Designing a nanobody against a ClpS core domain

A methionine sits at the start of a helix, just where the chain emerges from a short polar loop. Its flexible, oily side chain is the landmark of the site we are looking at, on an adaptor protein ClpS core domain-containing protein from Planctomycetota. Our binder is a nanobody of 125 residues. Every structure described here, and every effect on binding, is predicted by computation rather than measured.

The target sequence: MSQTIELPTETPARPSQAMPQWAVRLHNDNKNDMVFVVTALVQLVRLPAKDATERTLEAHNHGSAIIFQTHREHAELIQDQLQSKGLSATIEKN

The starting nanobody: QVQLQESGGGLVQAGGSLRLSCAASGRLGNYLQYGWFRKAPGKEREFVAAINLVDSTTYYADSVKGRFAFSRDNAKNTVYLQMNSLKPEDTAVYYCVASNSFDVEDIAPGNYVYWGQGTQVTVSS

Predicted starting complex, target first:
Amino acid sequence: MSQTIELPTETPARPSQAMPQWAVRLHNDNKNDMVFVVTALVQLVRLPAKDATERTLEAHNHGSAIIFQTHREHAELIQDQLQSKGLSATIEKN
Amino acid sequence: QVQLQESGGGLVQAGGSLRLSCAASGRLGNYLQYGWFRKAPGKEREFVAAINLVDSTTYYADSVKGRFAFSRDNAKNTVYLQMNSLKPEDTAVYYCVASNSFDVEDIAPGNYVYWGQGTQVTVSS
Repeated sequence: MSQTIELPTETPARPSQAMPQWAVRLHNDNKNDMVFVVTALVQLVRLPAKDATERTLEAHNHGSAIIFQTHREHAELIQDQLQSKGLSATIEKN
Repeated sequence: QVQLQESGGGLVQAGGSLRLSCAASGRLGNYLQYGWFRKAPGKEREFVAAINLVDSTTYYADSVKGRFAFSRDNAKNTVYLQMNSLKPEDTAVYYCVASNSFDVEDIAPGNYVYWGQGTQVTVSS
């Protein structure tokens, strides 16, 4: 039986990430229908319709989804806009 | 989860029209897409029509284009299939479906697709 020899692979250490990113997290709720949520993500966050659909389904199926990552001030604005439409959104540091 | 109740089927002569209704047990917007499939004896289930509720785009099988029209009434939580210029080959049980798939061509059993009980459409010569 022949042996397969796998050569070692040296991977350089990745440079550390210098700046944290903020994530906007959409939480599932039972008050807003799926079409409303997807439309809000397209209009307010400018996600492509396919991405908005996938994030909304993830939140529906798994309780929440990260829908966007950006700077703190922009994440706070997105959170405020989503909340103003009655959606449940939080921000968190990566 | 959603219950879908079809109605409006029946017997019609070739060249005639029928309007199928599908009432959803909750708000239509709880699902991103609604559609119609049909099953004729001796044939596999066949896609007929669908609507994406996000952008209101409609899709039709080639065999029904120009004859069938999909519509909805959000206030009544109901979608419709207007069937005109009916042919004997349109004879089938028509099923309303609801799905959260973004692509209508992904409507298949086991992909979060919910099926109604079906309504019989019979088109006589």

We number both chains sequentially, so the nanobody positions follow no antibody numbering scheme. The methionine is the target's M34. The loop before it runs through N30, K31, N32 and D33, and the helical part of the site continues with V35, V38, A49, K50, T53, L57 and H60.

In the starting model, the nanobody's CDR1 forms backbone hydrogen bonds from G29 to the target's M34 and V35, while its L32 rests against M34, V35, V38 and T53. In CDR2, L53 meets the target's V35 and V54 meets V38. In CDR3, N100 lies against the target's L57, and F102 against A49 and T53. All mutations are in the nanobody, and each design is compared with the parent sequence, meaning the best one so far.

1. We begin with two mutations, Y31T in CDR1 and Y112R in CDR3. Y31 only grazes the target's V35, and Y112 has no lasting contact with the target. The design is predicted to bind much worse, and we keep the starting sequence. The model can no longer place the nanobody with confidence. Either tyrosine might support the shape of its loop, but with both changed we cannot say which loss matters.

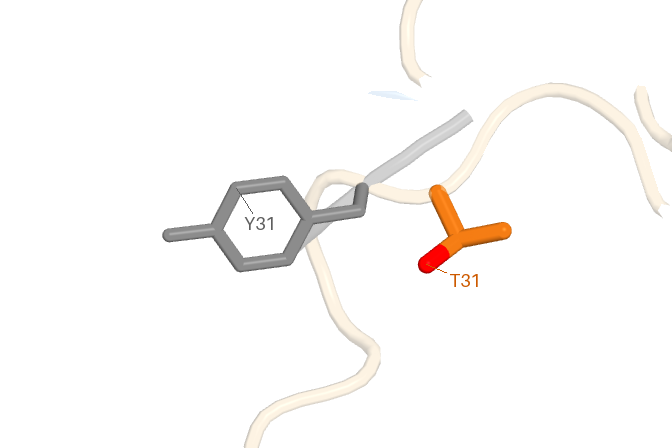
Y31T, with no target residue near enough to draw; the close-ups show the old side chain in gray, the new one in orange and target residues in blue. The close-ups each come from a single predicted structure, whose polar contacts are dashed; the text goes by what most predictions agree on, which may be fewer bonds.

2. This design pairs N30D in CDR1 with I107L in CDR3. The nanobody's N30 brushes the target's D33 and M34, while I107 makes no steady contact. The modelled interface improves, and both mutations enter the parent sequence. Neither position changes its contacts, but the nanobody's R27 now lies against the target's D33. Perhaps the new negative charge helps position that arginine, although we cannot divide the credit between the two mutations.

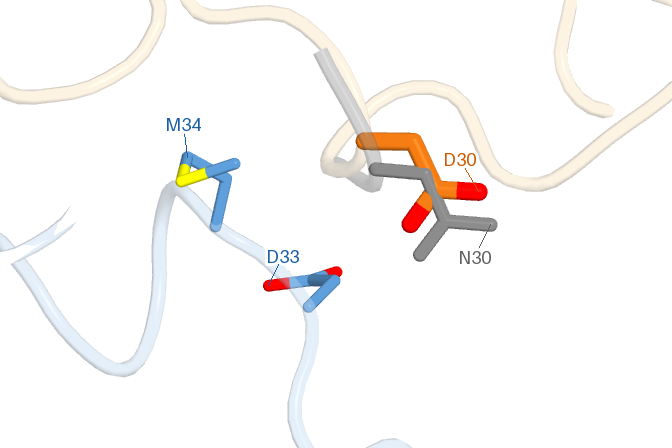
N30D beside the target's D33 and M34.

3. F102Y adds a hydroxyl to the CDR3 ring that rests on the target's A49 and T53. Predicted binding is essentially unchanged, so the parent sequence stays. The tyrosine holds on to A49 but leaves T53, and the hydroxyl seems to bring no net benefit.

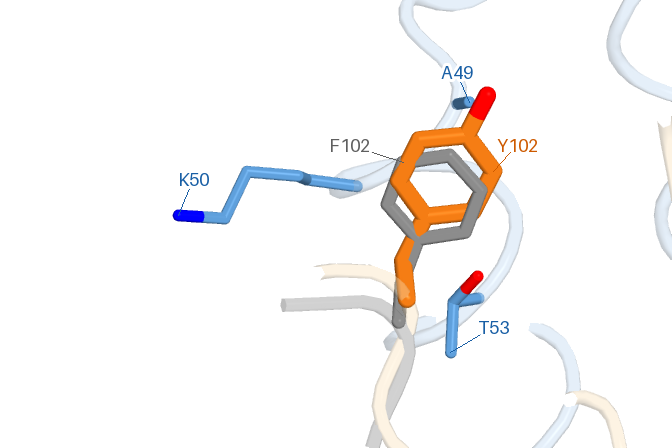
F102Y with the target's A49, K50 and T53.

4. G29W puts the largest side chain on the glycine whose backbone hydrogen-bonds to the target's M34 and V35. This design ranks far lower and is dropped. No reliable binding pose emerges. Backbone hydrogen bonds need the two chains to come very close, and an indole ring probably leaves too little room for that approach.

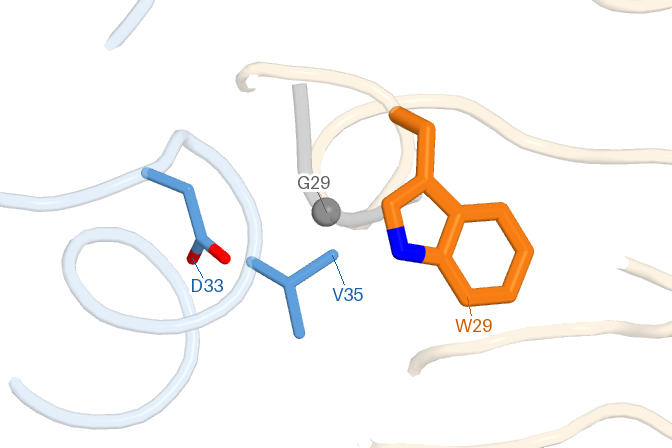
G29W laid onto the parent's pose, with the target's D33 and V35.

5. Now Y31I changes, on its own, the tyrosine that skims the target's V35. Predicted binding is much weaker, and Y31 stays. The model finds no convincing placement for the nanobody. So light a contact hardly explains so large an effect. The tyrosine may instead support the conformation of CDR1, in a way that a shorter, beta-branched side chain cannot.

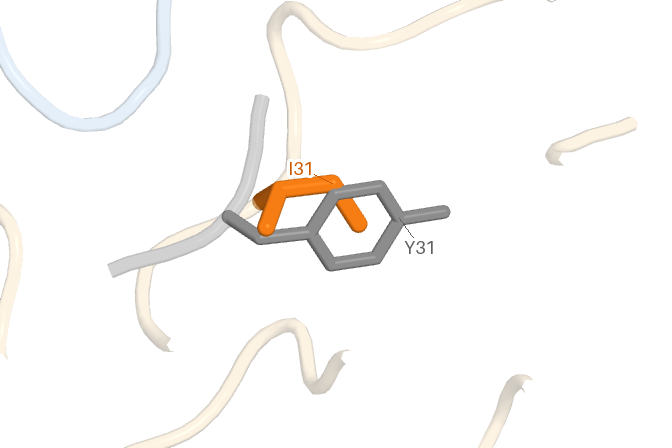
Y31I, with no target residue close enough to appear.

6. R27G removes a CDR1 side chain that lies along the target's D33, at a position that also hydrogen-bonds to the backbone of the target's K31. The modelled interface deteriorates sharply, and we retain the arginine. Glycine makes no steady contact with the target. A long, positively charged hydrogen-bond donor suits a loop offering backbone oxygens and an aspartate, so the likely cost is the nanobody's hold on that loop, perhaps along with a floppier CDR1.

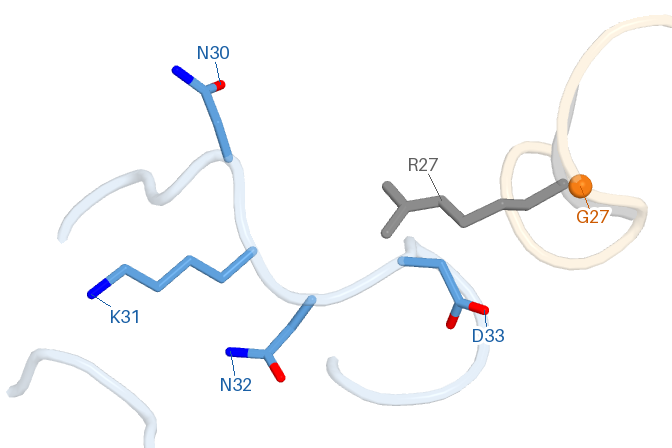
R27G next to the target's N30, K31, N32 and D33.

7. With F102S, a small polar side chain replaces the ring that covers the target's A49 and T53. The design ranks about level with the parent sequence, which we keep. Serine still touches T53 but does not reach A49. In this parent, at least, the ring appears to contribute little.

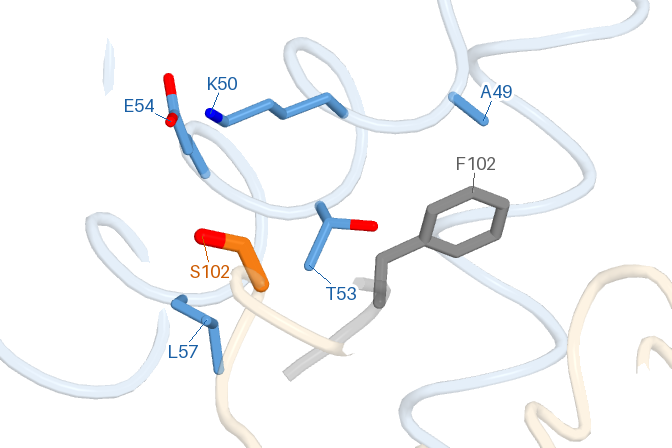
F102S with the target's A49, K50, T53, E54 and L57.

8. Here G29N and Y31L come together in CDR1. G29 supplies the backbone hydrogen bonds to the target's M34 and V35, and Y31 lightly touches V35. The pair is predicted to bind worse, and neither is carried forward. N29 preserves the hydrogen bonds and adds contact with the target's D33 and V35, while L31 grazes V35 as the tyrosine did. The pose therefore survives an asparagine at 29 and a leucine at 31. The contacts do not explain the decline, and either mutation could be responsible.

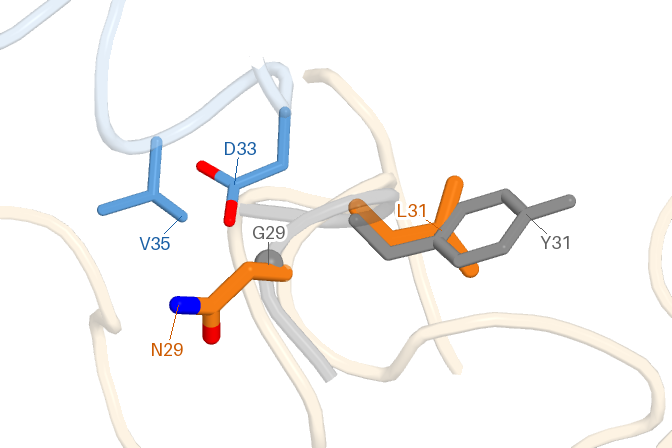
G29N and Y31L near the target's D33 and V35.

9. Moving to CDR2, L53Y replaces the leucine that sits against the target's V35. Predicted binding is far weaker, so leucine remains. The tyrosine still contacts V35, which means the loss of a partner is not the explanation. A plausible reading is that a compact aliphatic side chain fits this valine better than a long, rigid ring with a polar tip.

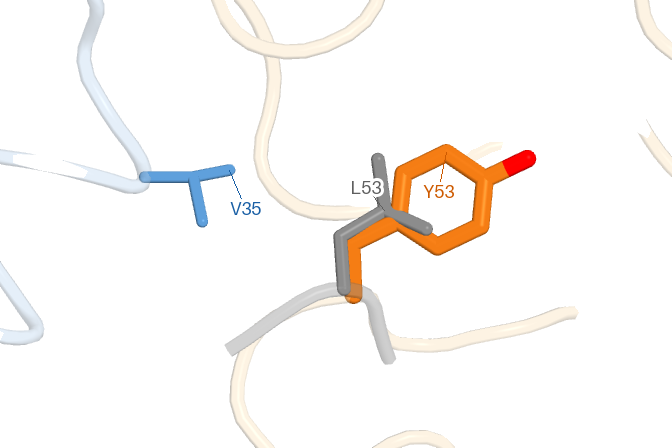
L53Y against the target's V35.

10. This design combines D55E in CDR2 with F102Y in CDR3. D55 has no persistent contact with the target, and F102 rests on its A49 and T53. The ranking hardly moves, and the parent sequence stands. E55 stays clear of the target too, while Y102 touches A49, K50 and T53. Reaching the lysine is evidently not enough to help in this combination.

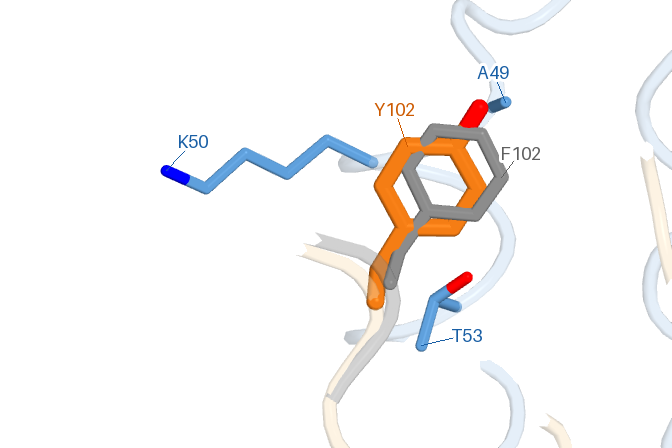
F102Y alongside the target's A49, K50 and T53.

11. N100L exchanges a polar CDR3 residue, lying against the target's L57, for a hydrophobic one of similar size. The design is predicted to bind about as well as before and is not adopted. Leucine reaches M34 as well as L57. That looks like a good chemical match, yet the added hydrophobic contact yields no clear gain.

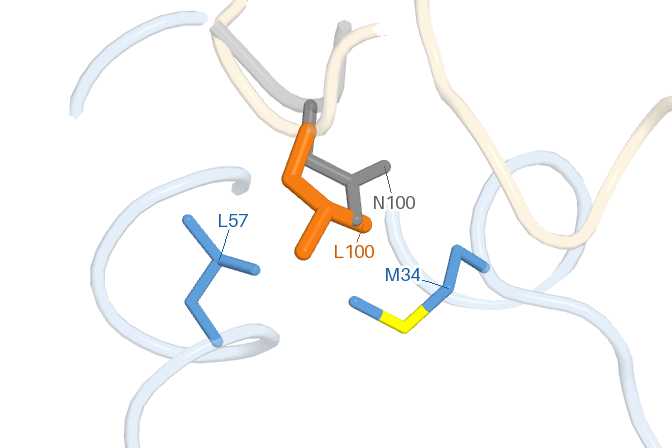
L100 replacing N100, with the target's M34 and L57.

12. L32I shifts a branch point in the CDR1 side chain that contacts the target's M34, V35, V38 and T53. This design ranks higher and becomes the parent sequence. Isoleucine keeps M34 and T53 while drawing away from the valines, and the nanobody's F102 now reaches the target's K50. The mutated residue touches less than it did, so the benefit probably comes from shape. The stiffer isoleucine may seat the nanobody a little differently, bringing CDR3 toward the lysine.

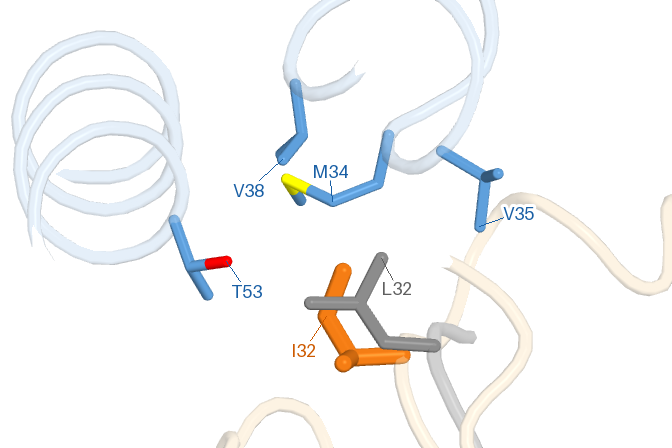
L32I among the target's M34, V35, V38 and T53.

13. We return to F102Y in the new parent, where the phenylalanine spans the target's A49, K50 and T53. The modelled interface neither improves nor deteriorates appreciably, and F102 stays. Tyrosine covers the same residues, suggesting that the two rings are interchangeable here.

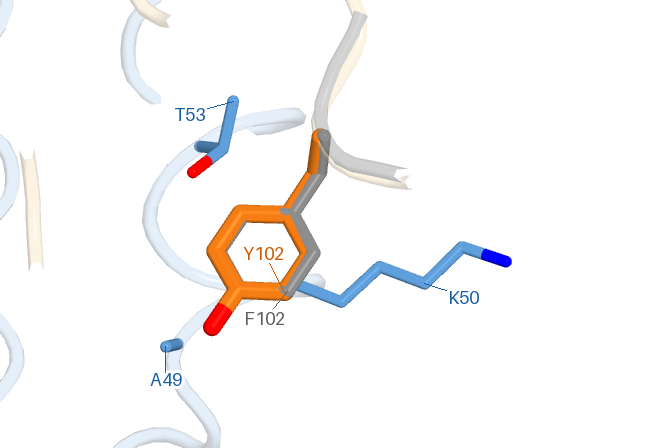
F102Y in the I32 parent, with the target's A49, K50 and T53.

14. F102S also comes back, removing the ring from the target's A49, K50 and T53. This time predicted binding is weaker, and the mutation is set aside. Serine keeps only T53. Elsewhere, the nanobody's I32 leaves T53 for V35 and V38, and its N100 picks up M34. The ring seems to matter more now that I32 is present, perhaps because it steadies the adjusted pose. A mutation that is neutral in one parent can be costly in another.

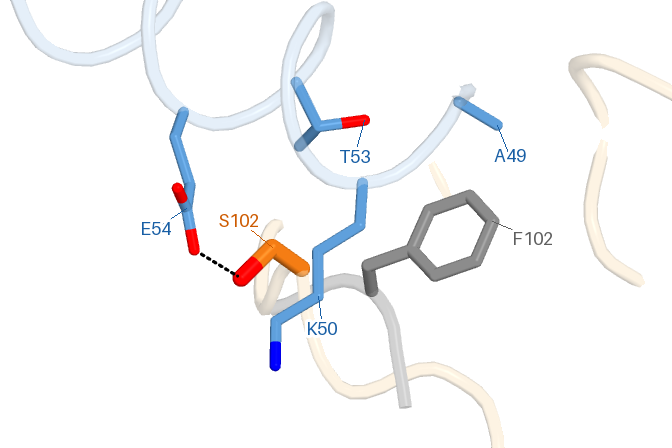
F102S in the I32 parent, with the target's A49, K50, T53 and E54.

15. N100R puts a long, charged side chain in place of the asparagine that touches the target's L57. The design is predicted to bind better, and R100 joins the parent sequence. Arginine lies against both M34 and L57, and the nanobody's I32 regains the target's V35. Leucine reached the same partners without a gain, though in an earlier parent, so those contacts alone are an incomplete explanation. Arginine's carbon chain may cover the hydrophobic surface while its charged tip stays in water.

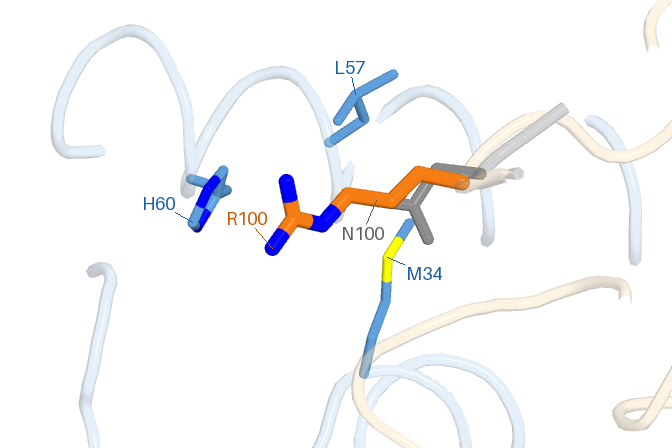
N100R with the target's M34, L57 and H60.

16. Y31R brings arginine to the CDR1 position where tyrosine makes glancing contact with the target's V35. The design ranks much lower, and we keep Y31. The model cannot settle on a pose, as with threonine and isoleucine here. A flexible, charged side chain presumably fails to give the loop the support that the ring provides.

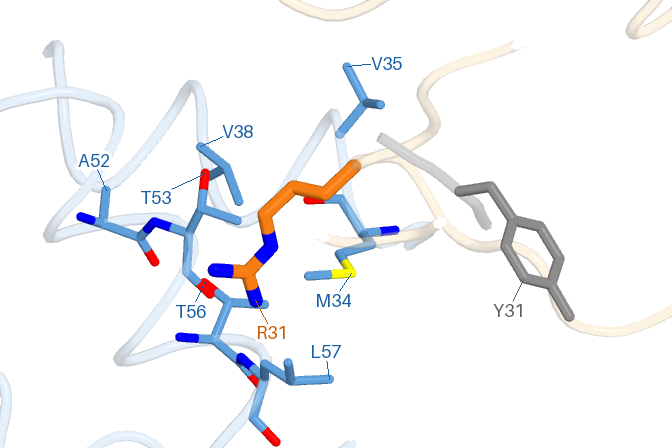
Y31R laid onto the parent's pose, with the target's M34, V35, V38, A52, T53, T56 and L57.

17. D30N and I32L restore two starting residues in CDR1. D30 brushes the target's D33 and M34, and I32 sits against M34, V35 and T53. The modelled interface deteriorates, so the parent sequence is unchanged. The nanobody's N30 touches what D30 did, and L32 adds the target's V38. However, R27 loses its contact with the target's D33, and both F102 and D103 come away from K50. This mirrors designs 2 and 12 and suggests that these positions act through other residues, though the pair does not separate their effects.

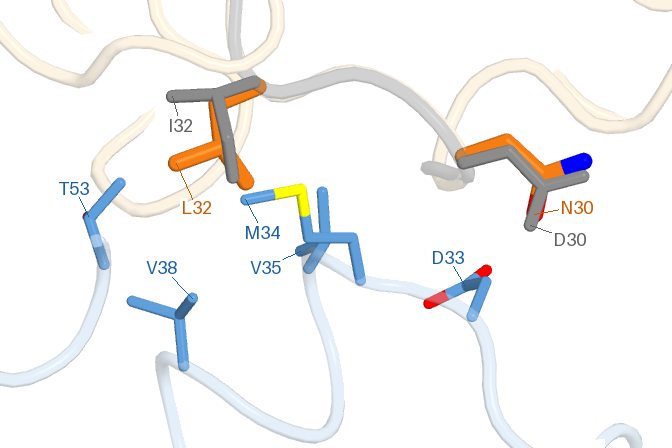
I32L and D30N with the target's D33, M34, V35, V38 and T53.

The best design overall is design 15, which carries N30D, L32I, N100R and I107L. It ranks far higher than the starting nanobody, and its interface is predicted with confidence.

Its sequence: QVQLQESGGGLVQAGGSLRLSCAASGRLGDYIQYGWFRKAPGKEREFVAAINLVDSTTYYADSVKGRFAFSRDNAKNTVYLQMNSLKPEDTAVYYCVASRSFDVEDLAPGNYVYWGQGTQVTVSS

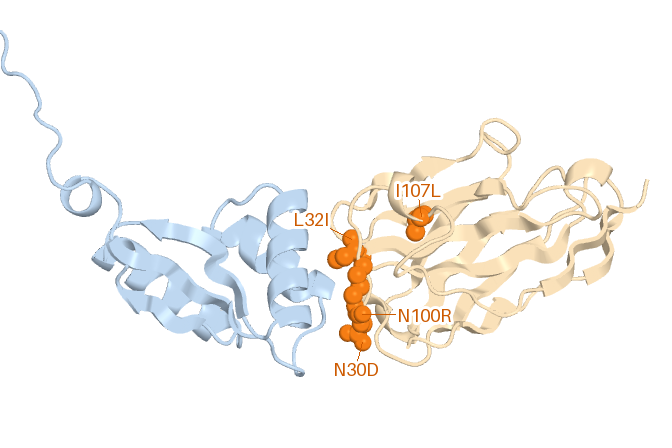
The whole final complex, with the target in pale blue, the nanobody in pale orange and the side chains that differ from the start as orange spheres.

So what does this target want from a binder? At its polar loop, the predictions favor arginine at nanobody position 27, which hydrogen-bonds to the backbone of the target's N30 and K31 and lies against D33. At the start of the helix, they favor glycine at 29, with its backbone bonded to the target's M34 and V35. They also favor tyrosine at 31, despite its slight contact. Aspartate at 30 belongs to the favored sequence, although its effect was never isolated.

Over the hydrophobic surface, the predictions favor compact aliphatic side chains: isoleucine at 32 against the target's M34, V35 and T53, and leucine at 53 against V35. The nanobody's V54 covers V38, but was never varied. In CDR3, they favor arginine at 100 across the target's M34 and L57, and either phenylalanine or tyrosine at 102 over A49, K50 and T53. Beside that ring, the nanobody's D103, also never varied, forms a modelled salt bridge with K50.

The predictions argue against stripping the side chain from 27, putting a bulky ring at 29 or 53, replacing the tyrosine at 31, or shrinking 102 once isoleucine occupies 32. Throughout, they favor side chains that fit and appear to support their neighbors over ones that simply touch more of the target.